# Redesigning a nanobody against a TRASH domain-containing protein

The target is a TRASH domain-containing protein from Lachnospiraceae.

Target sequence: MKEAHCKHCGKRIYNDEIALNIKIFGKQVGYIRCYDCLSEFLGCKSDKLRKTSLFYKNTGCSIFQVKYTYEGEPNE

Starting nanobody, numbered sequentially along the chain: QVQLVESGGGLVQAGGSLRLSCAASRRMTGIMVHAWFRQAPGKEREFVAKITSSDGSTTYGDSVKGRFTISRDNAEYLVYLQMDSLKPEDTAVYYCAAGYPALMVDGDEDDYYWGQGTQVTVSS

The predicted pose of the binder on its target:
Amino acid sequence: MKEAHCKHCGKRIYNDEIALNIKIFGKQVGYIRCYDCLSEFLGCKSDKLRKTSLFYKNTGCSIFQVKYTYEGEPNE
Amino acid sequence: QVQLVESGGGLVQAGGSLRLSCAASRRMTGIMVHAWFRQAPGKEREFVAKITSSDGSTTYGDSVKGRFTISRDNAEYLVYLQMDSLKPEDTAVYYCAAGYPALMVDGDEDDYYWGQGTQVTVSS
Repeated sequence: MKEAHCKHCGKRIYNDEIALNIKIFGKQVGYIRCYDCLSEFLGCKSDKLRKTSLFYKNTGCSIFQVKYTYEGEPNE
Repeated sequence: QVQLVESGGGLVQAGGSLRLSCAASRRMTGIMVHAWFRQAPGKEREFVAKITSSDGSTTYGDSVKGRFTISRDNAEYLVYLQMDSLKPEDTAVYYCAAGYPALMVDGDEDDYYWGQGTQVTVSS
């Protein structure tokens, strides 16, 4: 199973981080950042980003229902 | 960090026109909202106009409908506010704002990047 990593700092990232990058920047995003690097880039708190991902998961946003394997590619 | 800078403000007689511009310090990629707000002395900040990058849809405050037009130039990363048929009550500091709608889940205004503002004064 391939692991996804933050393009900026190299840290291991997970499905919700990938989905949020796609939601913000669109499907063609190639530079996927972890919550910490994304929050620095956007000028907000990383907790804001985590809460935003949770909101989308809980409301059924399809981007957050997809399983991603590597650098934002859908597993399906 | 993104910095927004407004320009084009000034003094104009009632019935006149101005065009405000908003420039970002760096390219803002992704799905964006751009907006103009204004604040007159002693009053609360008022929504003026909004444009969404994904489909170009626009929304206007009731007090400016039919007189103001928001537009966006993607090639030059500029947002404009064309203000026609200006009235003394349009006198205010005008603020450019931009943000990512994906992050605006609770309150749209709190999630904007803000410019420093440009003064518009409409004399009678």

All structures and outcomes here are computed predictions about the binding interface, not measurements.

## Round 1: I31->V/L103->D/D111->Q

Binder I31, in CDR1, shares a backbone hydrogen bond with target I24. In CDR3, L103 rests against target I24 and L49, and D111 forms a salt bridge with target K48. Replacing all three brings a large predicted loss, with no reliable binding pose. Putting charge against hydrophobic residues and removing the salt bridge are both plausible causes.

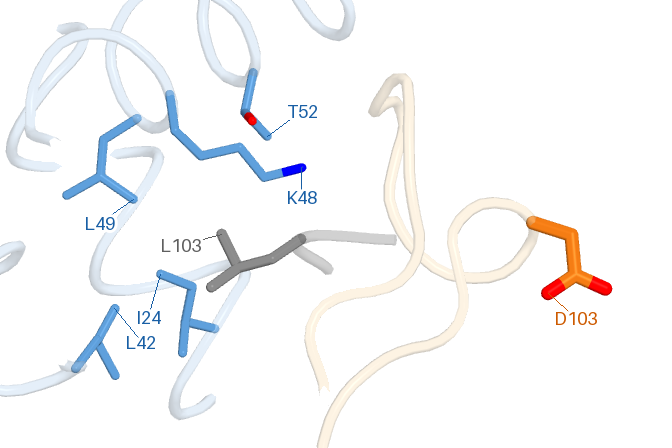
L103->D overlaid on the earlier pose, with the old side chain gray, the new orange, and target I24, L42, K48, L49 and T52 blue. In every panel, a dashed line is a polar contact in that particular model; the text goes by what most predictions agree on, which may be fewer bonds.

## Round 2: Y100->F/A102->T/D111->E

Binder Y100 lies against target I24, F25 and L42, A102 against target K23 and I24, and D111 pairs with target K48. Computed binding goes down sharply. The nanobody cannot be placed confidently, leaving it unclear which of these modest chemical changes matters.

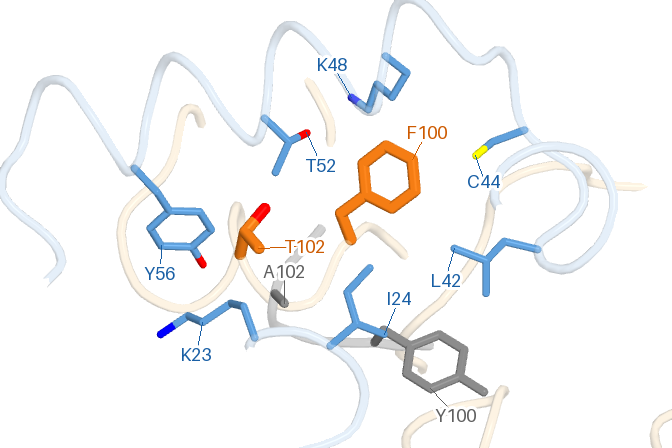
A102->T/Y100->F near target K23, I24, L42, C44, K48, T52 and Y56.

## Round 3: I31->R/Y100->E/L103->I

All three original binder residues contact target I24. The substitutions are predicted to be damaging, and the pose becomes uncertain. Glutamate is probably a poor replacement for an aromatic ring on a hydrophobic patch, though its effect is not isolated.

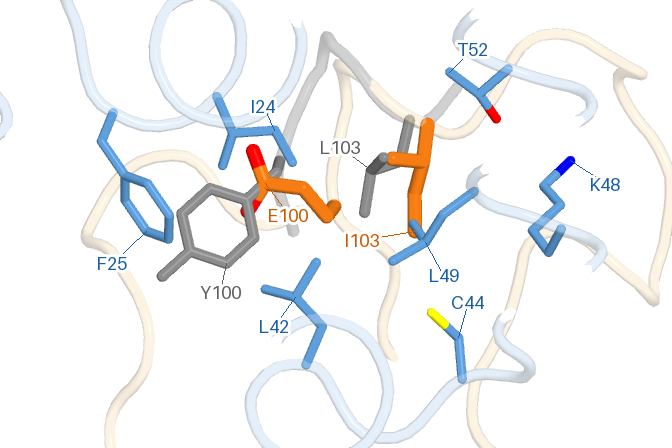
L103->I/Y100->E near target I24, F25, L42, C44, K48, L49 and T52.

## Round 4: V105->I/D106->E

In CDR3, V105 touches F55 and Y56 on a target helix, while D106 has no consistent partner. The result is a predicted gain, and this design becomes the template, the base for further substitutions. I105 keeps both aromatic contacts and also reaches target T52, while E106 stays unengaged. Isoleucine's extra carbon may fill the site better, although the two changes are tested together.

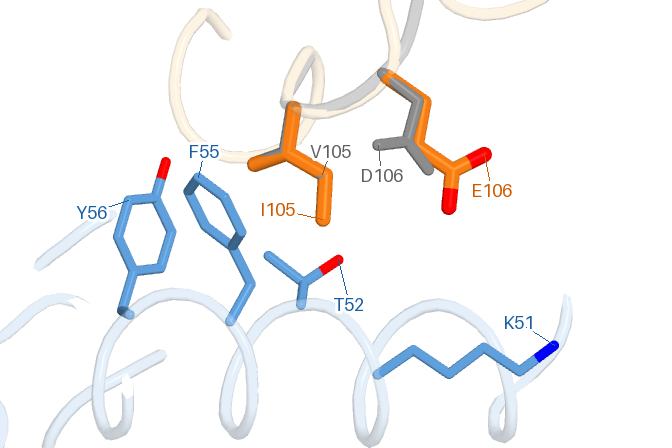
V105->I/D106->E beside target K51, T52, F55 and Y56.

## Round 5: L103->Q/D111->Q

Binder L103 touches target I24 and hydrogen-bonds through its backbone to target K48, the partner of binder D111. Predicted binding is far weaker, and no dependable pose emerges. As in round 1, a polar residue at 103 accompanies a neutralized 111, suggesting that the hydrophobic contact, the charge pair or both matter.

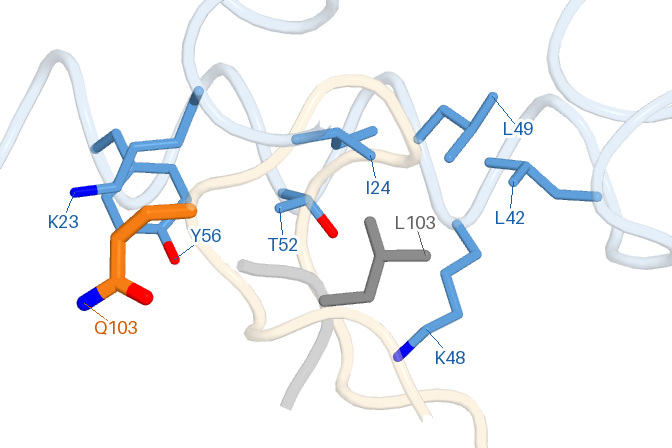
L103->Q overlaid on the earlier pose, near target I24, L42, K48 and L49.

## Round 6: P101->E/L103->M

Binder P101 only grazes target Y56, and L103 leans on target I24. Computed binding goes up, so both substitutions join the template. M103 contacts target I24, L42, K48 and L49, and binder A102 now packs against target Y56, which E101 still only grazes. Flexible methionine probably fits between these helical residues better, though removing proline may also help the loop settle.

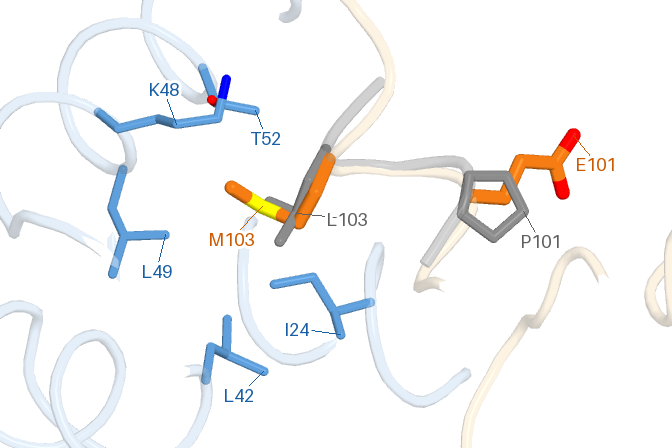
L103->M/P101->E with target I24, L42, K48, L49 and T52.

## Round 7: T29->V/M32->I

In CDR1, T29 brushes target F25 and M32 makes no lasting contact. The pair is predicted to be tolerated, with no clear change, so the template stays. V29 skims target I24 and F25, and I32 remains unengaged. Binder I31 loses its backbone hydrogen bond and A102 its packing against target Y56, so neither contact appears essential.

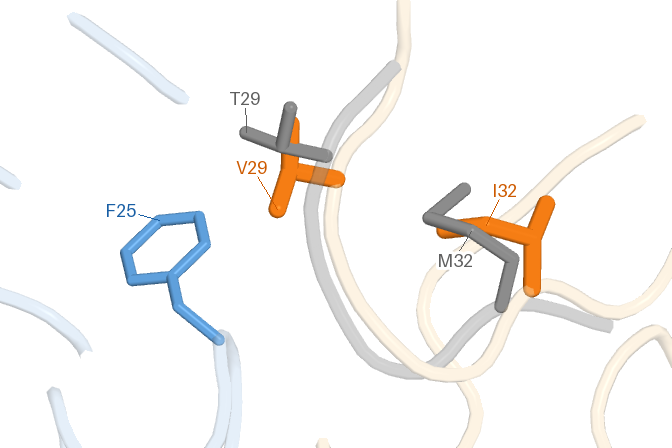
T29->V/M32->I beside target F25.

## Round 8: T29->H/Y100->P

Binder T29 sits at the edge of target F25, while Y100 covers target I24, F25 and L42. A large predicted loss follows. H29 picks up target F41 as binder R26 loses it, and P100 has no stable contact. The likeliest explanation is that proline cannot cover the hydrophobic patch as tyrosine does.

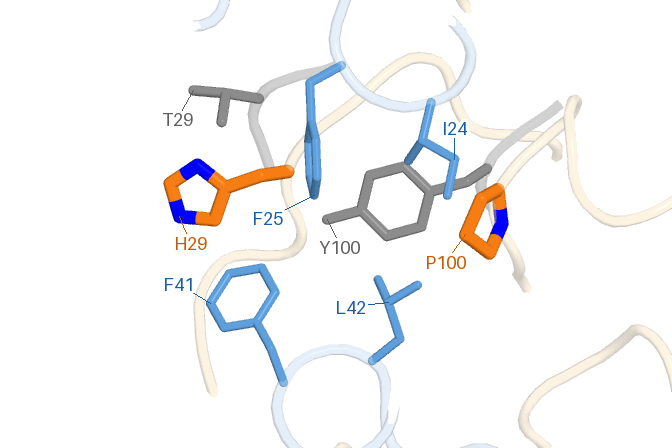
Y100->P/T29->H with target I24, F25, F41 and L42.

## Round 9: I31->P/Y100->K/I105->E

Binder I31 and Y100 meet the target around I24, and I105 lies on target T52, F55 and Y56. Computed binding drops steeply, leaving no trustworthy pose. Two hydrophobic surfaces are offered charged partners, a likely mismatch, and proline may also distort CDR1.

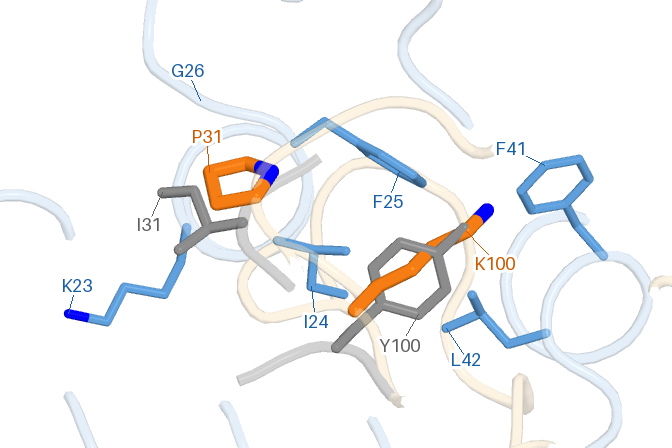
Y100->K/I31->P overlaid on the earlier pose, near target I24, F25, F41 and L42.

## Round 10: R26->I/G30->Y/Y113->I

Binder R26 rests on target F41, G30 skims target I24 and F25, and Y113 hydrogen-bonds to the backbone of target L42. Predicted binding is weaker. Y30 packs against target F25 and F41, I26 hardly reaches F41, and I113 touches target G43 without the hydrogen bond. Binder Y100 loses target I24 and F25, so the new contacts may come at the expense of better ones.

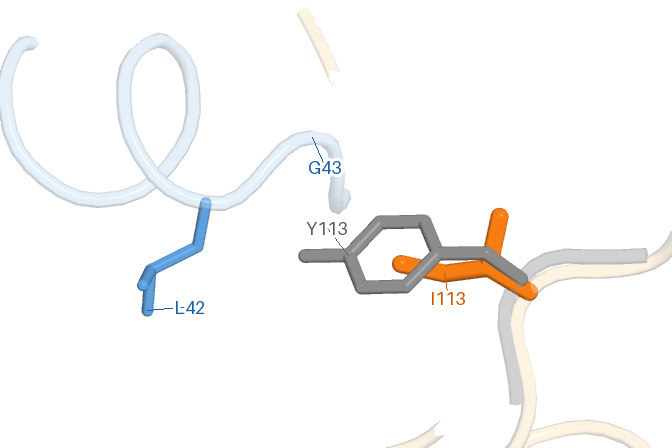
Y113->I near target L42 and G43, with the old binder overlaid on the new pose.

## Round 11: T29->V/I31->K

Binder T29 lightly touches target F25, and I31 bonds backbone to backbone with target I24. This combination is predicted to be damaging. V29 still grazes F25, while K31 merely brushes I24. The same hydrogen bond disappears harmlessly in round 7, so the contacts do not explain the loss well.

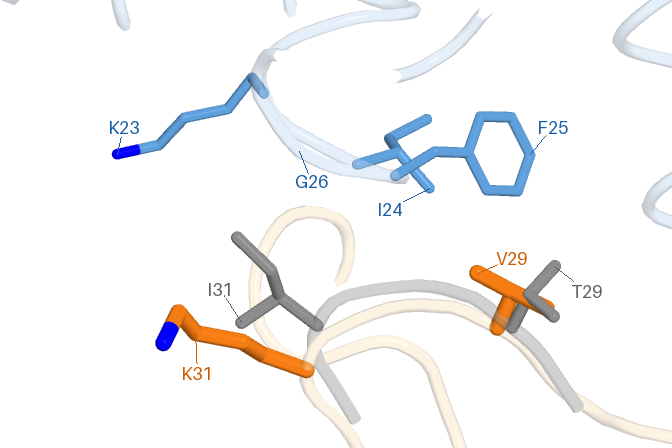
I31->K/T29->V beside target K23, I24, F25 and G26.

## Round 12: I105->K/Y113->F

Binder I105 sits on target T52, F55 and Y56, and Y113 bonds to the backbone of target L42. The predicted loss is large. K105 makes no steady contact, and F113 touches L42 but has no hydroxyl for the hydrogen bond. Both the uncovered helix surface and the missing bond could contribute.

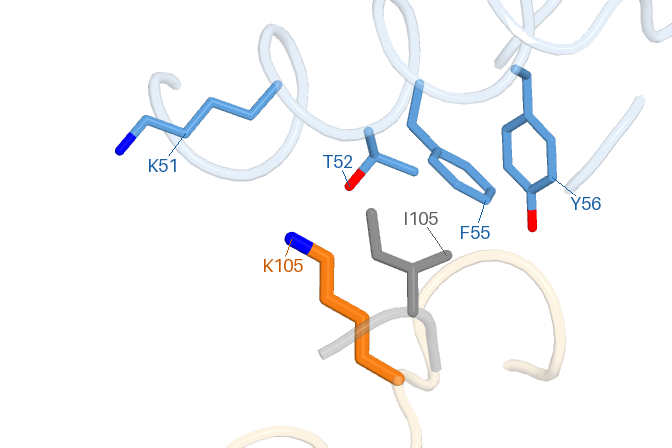
I105->K with target K51, T52, F55 and Y56.

## Round 13: I31->T/D111->Y

Binder I31 bonds to the backbone of target I24, and D111 pairs with target K48. Predicted binding is much weaker. T31 only grazes I24, and Y111 finds no partner. Binder D110 takes over the salt bridge and M104 reaches target T52 and F55, but binder R26, A102 and I105 all lose contacts. Borrowing a neighboring acid may pull the loop out of position.

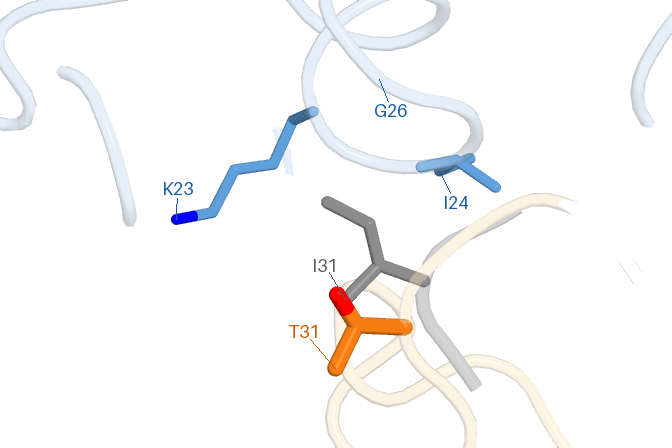
I31->T beside target K23, I24 and G26.

## Round 14: I31->F/A102->V

Binder I31 meets the backbone of target I24, while A102 nestles against target K23, I24 and Y56. Computed binding goes down. The pose shifts: F31 has no lasting contact, V102 keeps its backbone bond to Y56 but stops packing against it, and binder Y100 leaves target I24 and F25. Extra bulk at either position may be responsible.

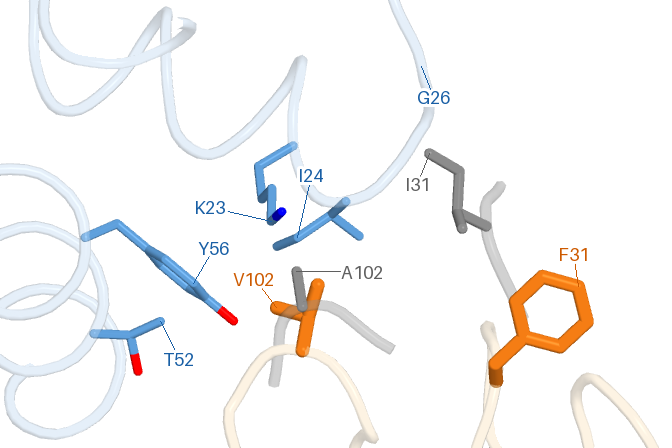
A102->V/I31->F with target K23, I24, G26, T52 and Y56.

## Round 15: R26->L/Y113->R

Binder R26 and Y113 hold the adjacent target residues F41 and L42, respectively. Changing them gives a predicted loss. Neither replacement engages the target consistently. Leucine may lack the reach for F41, and flexible arginine seems unable to reproduce tyrosine's hydrogen bond.

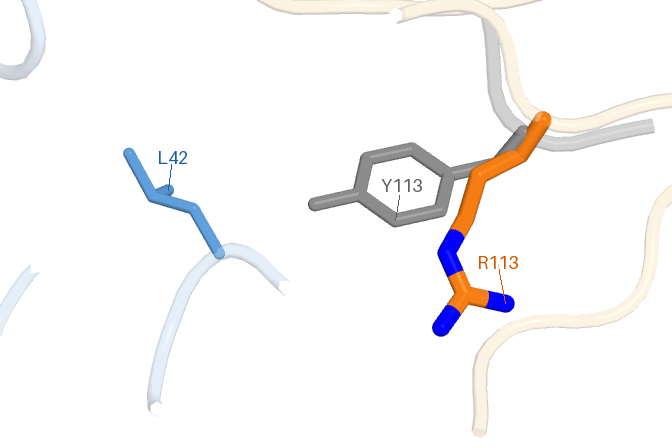
Y113->R beside target L42.

## Round 16: I31->K/M32->I/E109->Q

Binder I31 has its backbone bond to target I24, while M32 and E109 have no regular partners. The combination is predicted to be advantageous and becomes the template. K31 only brushes I24, and I32 and Q109 remain unengaged. Binder Q1, in the framework, gains target G43, while A102 loses its packing against target Y56. These contacts offer no clear explanation, and I31->K is also part of the loss in round 11, so context seems to matter.

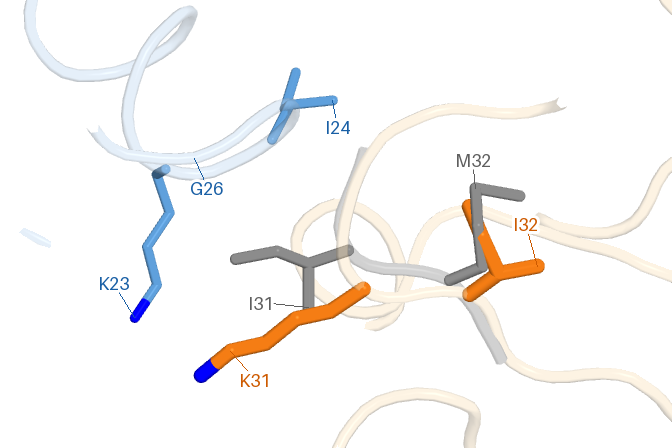
I31->K/M32->I near target K23, I24 and G26.

## Round 17: A102->G/Q109->E

Binder A102 touches target K23 and I24 and bonds through its backbone to target Y56, while Q109 has no steady contact. Predicted binding weakens. G102 keeps the bond but loses the packing, E109 stays unengaged, and binder E106 gains a salt bridge to target K51. The missing methyl group is a plausible cause, though the restored charge at 109 may contribute.

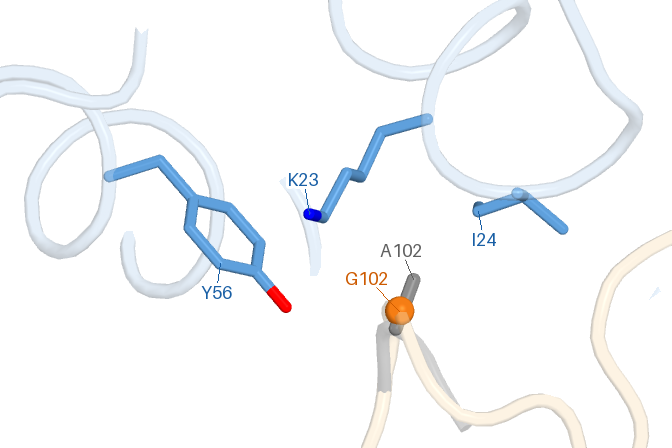
A102->G with target K23, I24 and Y56.

## What the predictions favor

The best design comes from round 16 and carries I31->K/M32->I/P101->E/L103->M/V105->I/D106->E/E109->Q. Its predicted binding is far stronger than the starting nanobody's, and its interface is modelled with confidence.

Final sequence: QVQLVESGGGLVQAGGSLRLSCAASRRMTGKIVHAWFRQAPGKEREFVAKITSSDGSTTYGDSVKGRFTISRDNAEYLVYLQMDSLKPEDTAVYYCAAGYEAMMIEGDQDDYYWGQGTQVTVSS

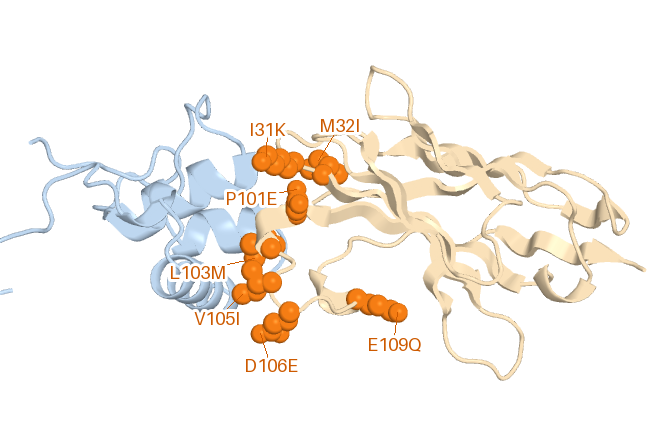
The final complex, with the target pale blue, the binder pale orange and substituted side chains as orange spheres.

The predictions favor a CDR3 that covers the target's hydrophobic helix surfaces. That means tyrosine at binder position 100 over target I24, F25 and L42, and a small alanine at 102 against target K23 and I24. Flexible methionine at 103 suits target I24, K48 and L49, while isoleucine at 105 suits target T52, F55 and Y56.

Around this core, they favor binder D111 paired with target K48, Y113 bonded to the backbone of target L42, and R26 resting on target F41.

Because the substitutions come in groups, each preference is an inference. The pattern argues against charge at binder positions 100, 103 or 105, proline at 100, resizing 102, replacing D111 or Y113, and adding CDR1 bulk that may draw Y100 off its patch.